# A helical minibinder against serine O-acetyltransferase

A loop arginine, charged at its tip and greasy along its stem, stood among valines and prolines at this site on a Bacteroidales serine O-acetyltransferase. The binder was a 73-residue minibinder that approached it with two helices.

Target sequence: MEELLSQLIVLMRRIVFPEYLGQDDRALDLMSVRSVLRKIAGDKIADAFMERIPYISRLLHTDVEAIADNDPAVTDRTEVVLCYPGIRVMLHYRTAHELLLLEVPVAPRLLTEMAHSATGIDIHPGAQIGEYFAIDHGTGVVIGATTVIGNHVMLYQGVTLGAKNIRYDHDGRPVDEPRHPILEDNVTVYANTTVLGRVVIGHDTVVGGNVWLTHSVPPRSRILQTRAIEQPLFADGAGI

Starting binder: SIELAALEARLLSEADREYFRRQEDLMRRFAEAQAAGGEDSEEVQALEEAIQEEGSRHYRTRRQIWREVRALA

Computed backbone of the complex, before any changes:
């Protein structure tokens, strides 16, 4: 299965980004994607996925735009497509998410774990992510299975969108319920911040770096970590 | 098909508008309650629970729409 999924991602990348990677034979690449998907999940699912490719492509192009528009170091969008972990992970995620919606077993999670291994970015295929999504640097980002992310959201490295508490049923099994954050449109979360629980981060909010956030915040909030406490070493209570 | 994609988009758009309407009202009341009684008041905590539940309901609604549209294919 892993070899088939590696082929799928290579083909999808060429199909989605022909203007950046060069076009050899688009019709052959589309036929090859369908052939790979037929081996993974059969004819019906392969045909259904082929109908979604234009949508996947549109979303991935919005993600390239979001990264390019928010990074002053980007001089050529080709760099973003060729080199940026934030686009590599999103190619895997947006492909995996559509397969998950088609109820394909195993393959969606394997696709996102391949990207996790390559980029250090862990996005569960069950997450719902809108347009213009940007991850900058990305190492150590975790996005849980029931996370909801709106449009024009930006995350920095080391951000965790996780569950706070897991409920268990009468058999001692974890309940699969909404338990991860909701980030509304135009939210920015700076490096190494942890957001836990089914909290809602209201639109246009900025969450600073190294914040531990376990409650909802209203729109247009600015959440900052408090400064370190500094004390003189000597005499006036320095504690030597 | 093109027709199913258009149906999905319309249903998701309707669900999203209803969610934003309800959540905007809850968030406004949440901000007012914080200003009146502080961050730990009973009303603030009740509104927090309502905000979280509205988010969960919306997630379930979107997932159900995807399932129903796919079943028509």
């Amino acid at each position: 299965m892993e070899e088939l999924l590696s082929q799928l991602i290579v083909l999808m990348r060429r199909i989605v980004f022909p203007e950046y990677l060069g076009q050899d034979d688009r019709a052959l690449d589309l036929m090859s994607v369908r052939s790979v998907l037929r081996k993974i999940a059969g004819d019906k699912i392969a045909d259904a996925f082929m109908e979604r490719i234009p949508y996947i492509s549109r979303l991935l192009h919005t993600d390239v735009e979001a990264i390019a528009d928010n990074d002053p170091a980007v001089t050529d969008r080709t760099e973003v497509v060729l080199c940026y972990p934030g686009i590599r992970v999103m190619l895997h995620y947006r492909t995996a998410h559509e397969l998950l919606l088609l109820e394909v077993p195993v393959a969606p999670r394997l696709l996102t774990e391949m990207a996790h291994s390559a980029t250090g970015i862990d996005i569960h295929p069950g997450a719902q992510i809108g347009e213009y999504f940007a991850i900058d640097h990305g190492t150590g980002v975790v996005i849980g299975a029931t996370t909801v992310i709106g449009n024009h959201v930006m995350l920095y490295q080391g951000v965790t969108l996780g569950a706070k508490n897991i409920r268990y049923d009468h058999d001692g099994r974890p309940v699969d319920e909404p338990r991860h954050p909701i980030l509304e449109d135009n939210v920015t979360v700076y490096a190494n911040t942890t957001v836990l629980g089914r909290v809602v981060i209201g639109h246009d909010t900025v969450v600073g770096g190294n914040v531990w956030l376990t409650h909802s915040v209203p729109p247009r909030s600015r959440i900052l970590q408090t400064r370190a406490i500094e004390q003189p070493l000597f005499a006036d209570g320095a504690g030597i | 098909s093109i027709e199913l994609a258009a149906l999905e988009a319309r249903l998701l758009s309707e669900a999203d508008r209803e969610y934003f309407r309800r959540q905007e009202d809850l968030m406004r009341r949440f901000a007012e309650a914080q200003a009146a009684g502080g961050e730990d008041s009973e009303e603030v905590q009740a509104l927090e629970e309502a905000i979280q539940e509205e988010g969960s309901r919306h997630y379930r609604t979107r997932r159900q729409i995807w399932r129903e549209v796919r079943a028509l294919a």

All structures and binding outcomes here were computed, and none was measured at the bench. Each step mutated the running best, the top design up to that point.

## Step 1: A5->I

A5, in the binder's first helix, had no steady contact with the target. Here A5->I raised predicted binding sharply, and it was kept. The isoleucine lay against the target's R52, probably covering the arginine's aliphatic stem where alanine had been too short.

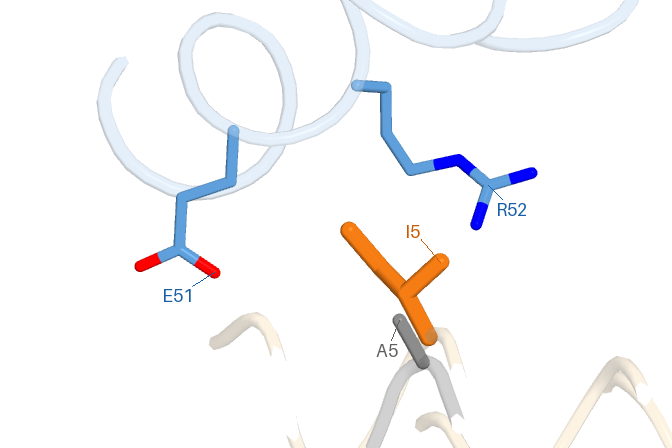
A5->I near target E51 and R52, with the old side chain gray, the new one orange and target residues blue. These views use one predicted model apiece and draw its polar contacts as dashes; the text counts only contacts that most of the models share.

## Step 2: Q52->H

The binder's Q52, in the second helix, rested against the target's R198. With Q52->H, the binder was expected to bind far less avidly than the running best, and the mutation was dropped. No reliable bound arrangement emerged, leaving no contacts to interpret. A rigid ring may fit poorly where flexible glutamine lay.

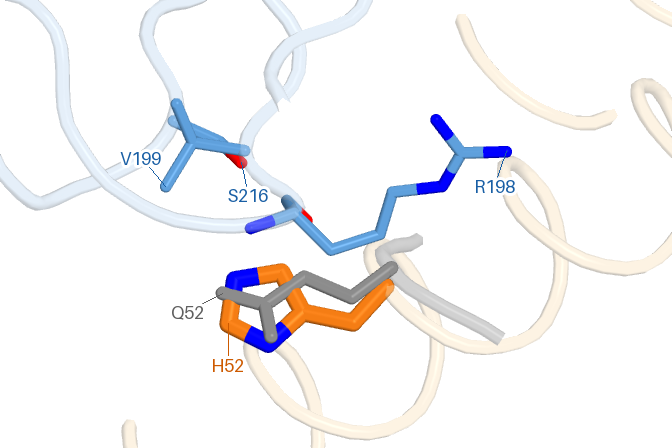
Q52->H near target R198, V199 and S216.

## Step 3: F30->Y

F30, in the first helix, sat against the target's S216 and P218. After F30->Y, the modelled binder held on more tightly than the running best, and the tyrosine stayed. The ring kept both contacts and added a hydrogen bond to the S216 backbone, the likely source of the gain. The binder's Y19 also settled against target E184.

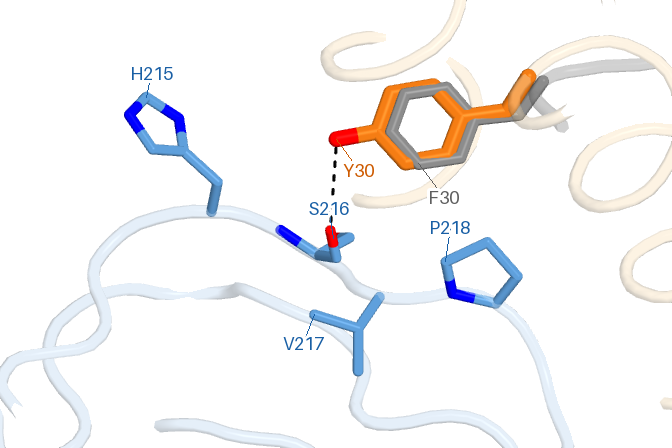
F30->Y beside target H215, S216, V217 and P218.

## Step 4: F20->Y

F20, also in the first helix, only grazed the target's E184 and D185. F20->Y proved an upgrade to predicted binding and was carried forward. The tyrosine lay against target E184 and H203 and hydrogen-bonded to both the backbone and side chain of D185. This acidic patch probably suited a hydroxyl better than a bare ring edge.

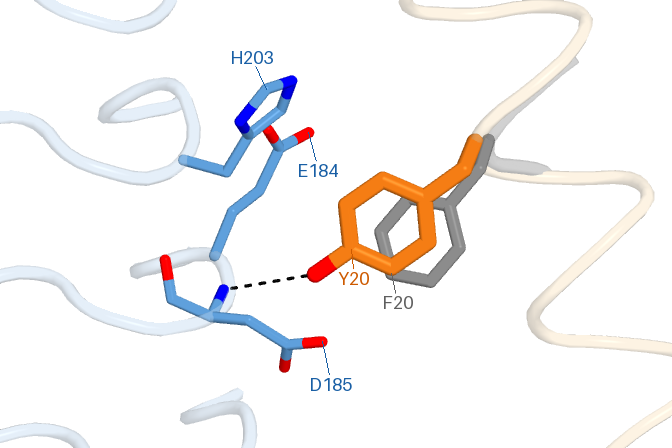
F20->Y with target E184, D185 and H203.

## Step 5: M27->F

M27, in the first helix, covered the target's hydrophobic V200, V217, P218 and P219. Here M27->F kept predicted binding steady and was not adopted. Phenylalanine covered the same patch and reached target S216, but the binder's Y30 lost its hold on that serine, and its A31 left P218. Gains and losses may have cancelled.

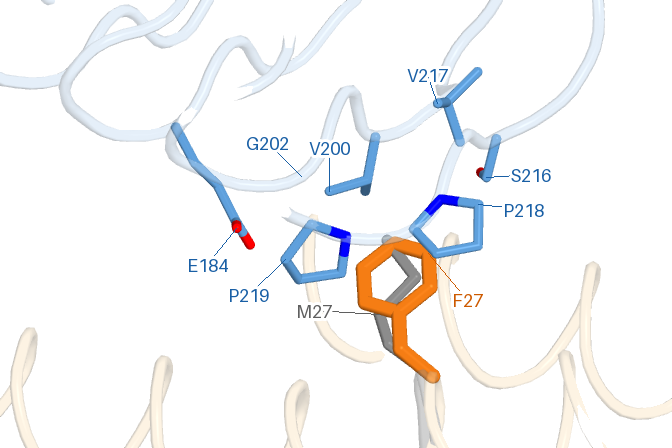
M27->F among target V200, S216, V217, P218 and P219.

## Step 6: E39->I

E39, in the loop between the binder's helices, made no lasting target contact. The binder with E39->I was predicted to bind about as avidly as the running best, so glutamate stayed. Isoleucine reached the target's H215, but this peripheral contact apparently added little.

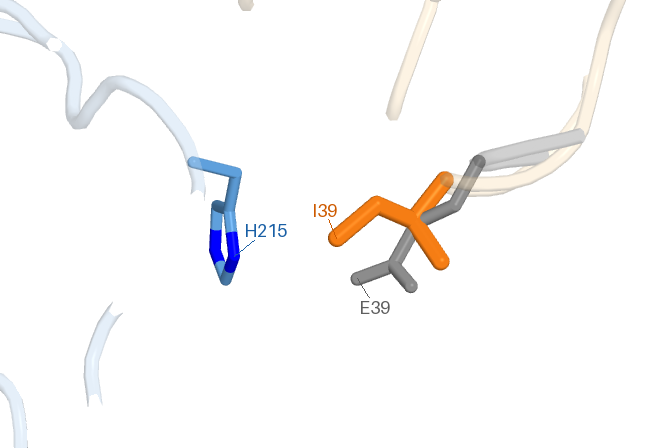
E39->I beside target H215.

## Step 7: E48->Y

E48, in the second helix, lay against the target's H215 and S216 and hydrogen-bonded to the serine's side chain and backbone. After E48->Y, the computed hold was far looser than that of the running best, and the mutation was discarded. The binder could not be placed with confidence. Presumably a bulky phenol could not reproduce the carboxylate's hydrogen bonds.

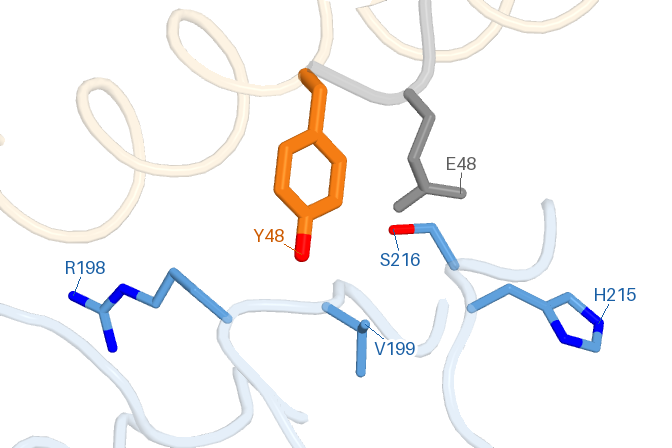
E48->Y near target R198, H215 and S216.

## Step 8: A73->L

A73, the binder's last residue, had no consistent partner on the target. A73->L was neutral for predicted binding and was left behind. Leucine touched the target's A48, but a small contact at a potentially mobile chain end was probably worth little.

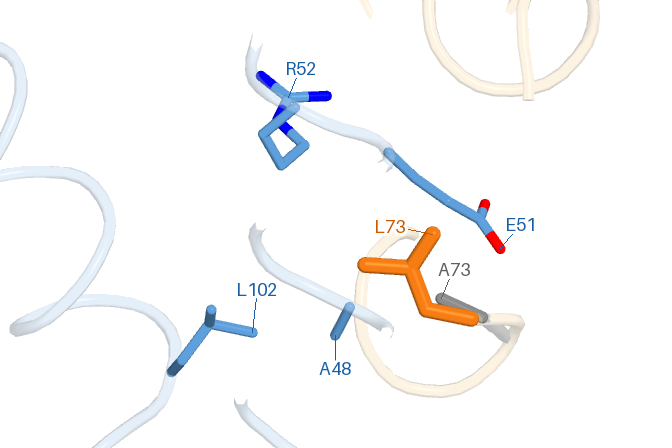
A73->L near target A48, E51, R52 and L102.

## Step 9: E24->D + Q52->N

The binder's E24, in the first helix, hydrogen-bonded to target H203, while its Q52 leaned on target R198. Here E24->D + Q52->N lowered predicted binding steeply, and neither was kept.

D24 retained its bond but sat near the like charge of target E184. N52 still touched R198 and hydrogen-bonded to its backbone and to target S216. Meanwhile, the binder's E48 lost its packing and side-chain bond with S216, and its A31 left P218. The new bonds may have displaced better ones, though this step alone could not separate the mutations.

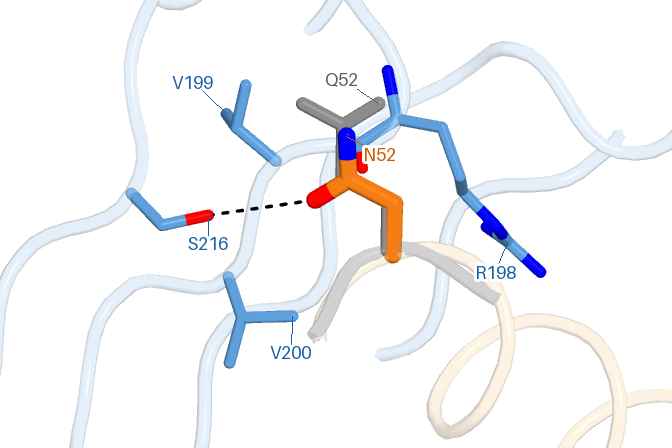
Q52->N with target R198, V199, V200 and S216.

## Step 10: S56->N

S56, in the second helix, touched the target's P178 and hydrogen-bonded to R198. With S56->N, the binder was expected to bind about as avidly as the running best, which remained unchanged. Asparagine preserved both interactions, suggesting that either small, neutral polar side chain could serve.

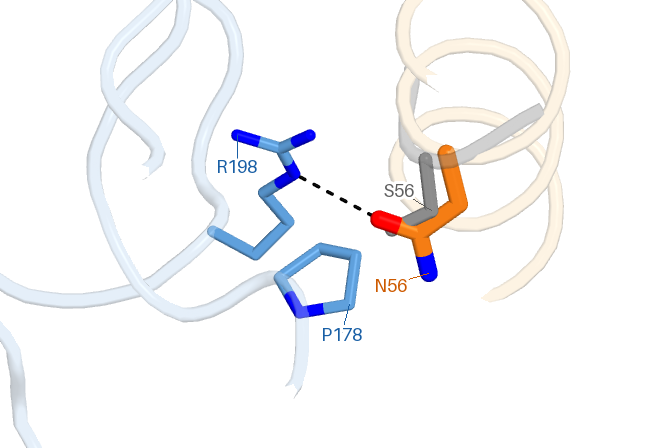
S56->N with target P178 and R198.

## Step 11: S56->D + R70->V

The binder's S56 engaged target P178 and R198. Its R70, late in the second helix, formed a salt bridge with target E98 and lay against L101, close to the like charge of R52. After S56->D + R70->V, the modelled binder held on far more loosely than the running best, and the pair was rejected.

D56 kept P178 and formed a salt bridge with R198, whereas V70 only brushed target L102. The binder's A31 and E48 also lost touch with target P218 and H215, respectively. Losing the E98 bridge could explain the drop, but so could the cost of desolvating aspartate; neither mutation was tested alone.

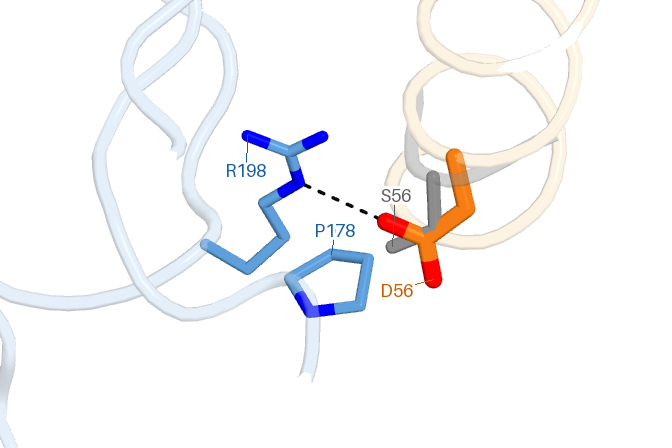
S56->D with target P178 and R198.

## Step 12: R63->L + W66->M

In the second helix, R63 skimmed the target's Q128, and W66 lay against its H97, L101 and Q128. R63->L + W66->M was an upgrade to predicted binding, and both were carried forward. L63 made only glancing contact with L101 and Q128, while M66 kept those partners and gave up H97. The contacts did not explain the gain, and neither mutation could be credited alone.

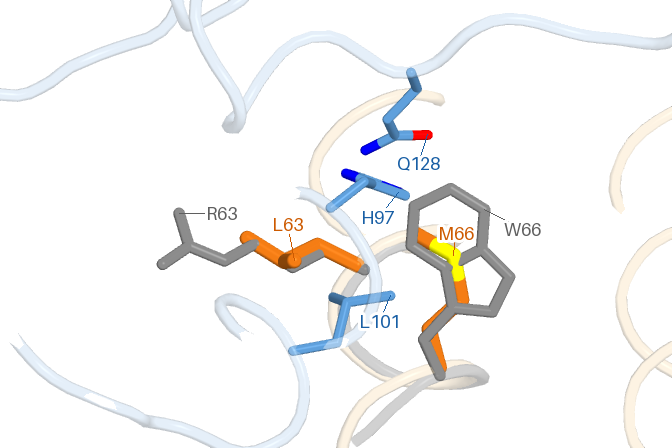
R63->L + W66->M near target H97, L101 and Q128.

## Step 13: E24->D + M27->F

The binder's E24 still bonded to target H203, and its M27 covered the valine and proline patch. Here E24->D + M27->F left predicted binding about level, and the pair was set aside.

D24 kept its bond, again near target E184. F27 added target G202 and S216, and the binder's Y20 drew against D185, but its Y30 and A31 lost the same contacts as in step 5. Since M27->F alone had been neutral, aspartate seemed tolerated, pointing to Q52->N as the likelier cause of the loss in step 9.

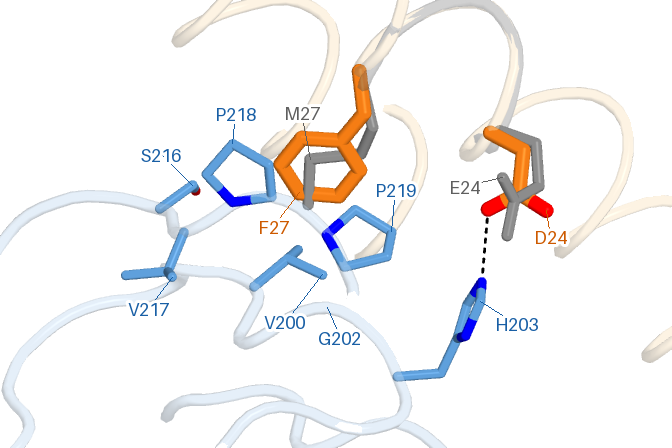
E24->D + M27->F near target V200, G202, H203, S216 and P218.

## Step 14: R60->K

R60, in the second helix, rested on the target's P178. The binder with R60->K was predicted to bind about as avidly as the running best, so arginine stayed. Lysine made the same contact, probably because it offered a similar aliphatic stem.

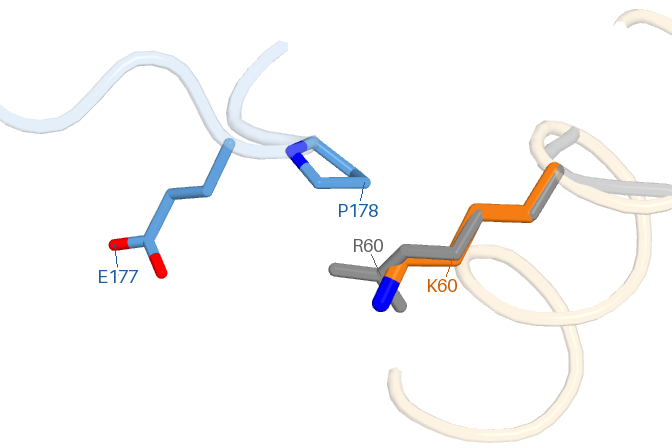
R60->K beside target E177 and P178.

## Step 15: Y59->I

Y59, in the second helix, nestled among the target's Q128, T146, V148 and P178. After Y59->I, the computed grip was far looser than that of the running best, and tyrosine was retained. Isoleucine reached only V148. The binder's L63 moved against Q128, but its M66 lost that residue, and its Y30 and A31 slipped off target P218. A short, branched side chain probably could not span this surface, unsettling distant contacts too.

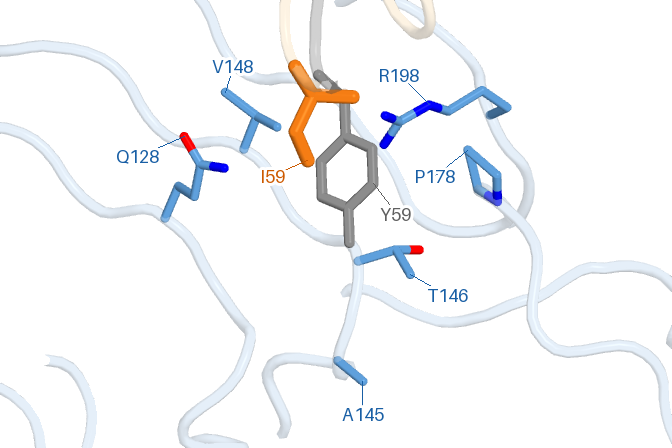
Y59->I among target Q128, T146, V148 and P178.

## Step 16: R60->Y

The binder's R60 still lay against target P178. R60->Y was a neutral mutation for predicted binding and was not taken up. Tyrosine kept the proline contact, while the binder's A31 left target P218. Position 60 apparently did not need a positive charge.

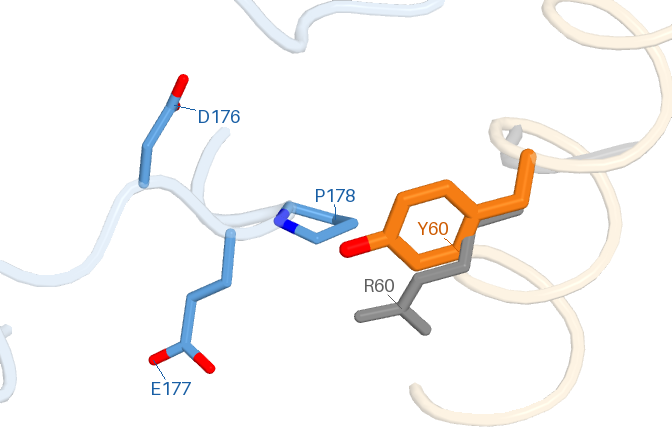
R60->Y near target D176, E177 and P178.

## What the target wants from a binder

The best design came from step 12 and carried A5->I + F20->Y + F30->Y + R63->L + W66->M. Its interface was modelled with confidence, and its predicted binding was far better than the starting binder's.

Final binder: SIELIALEARLLSEADREYYRRQEDLMRRYAEAQAAGGEDSEEVQALEEAIQEEGSRHYRTRLQIMREVRALA

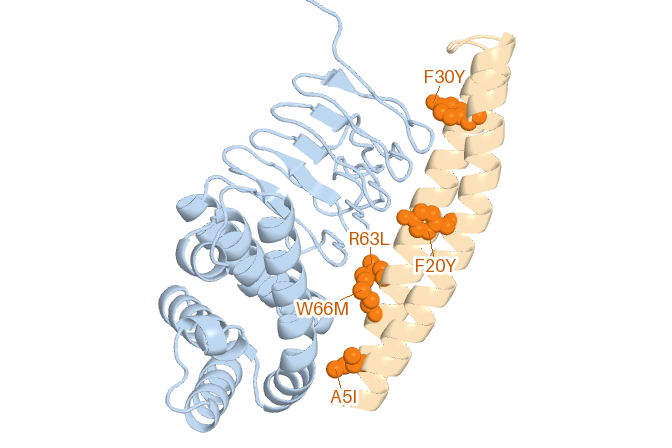
The final complex, with the target pale blue, the binder pale orange and side chains that differ from the start as orange spheres.

On the binder's first helix, the predictions favored isoleucine at 5 against target R52, and tyrosines at 20 and 30 to hydrogen-bond with target D185 and the S216 backbone. Methionine or phenylalanine at 27 suited the target's hydrophobic patch around V200 and P218.

On the second helix, they favored glutamate at 48 for target S216, glutamine at 52 against R198, and tyrosine at 59 spanning Q128, T146, V148 and P178. Serine or asparagine served at 56, and position 60 was permissive. Leucine at 63 and methionine at 66 were favored as a pair, and arginine at 70, bridging to target E98, seemed prudent to keep.

The predictions argued against rings at binder positions 48 and 52, a short branched residue at 59, aspartate at 56 combined with valine at 70, and probably asparagine at 52. Extra hydrophobic contacts at 39 and 73 brought no predicted gain.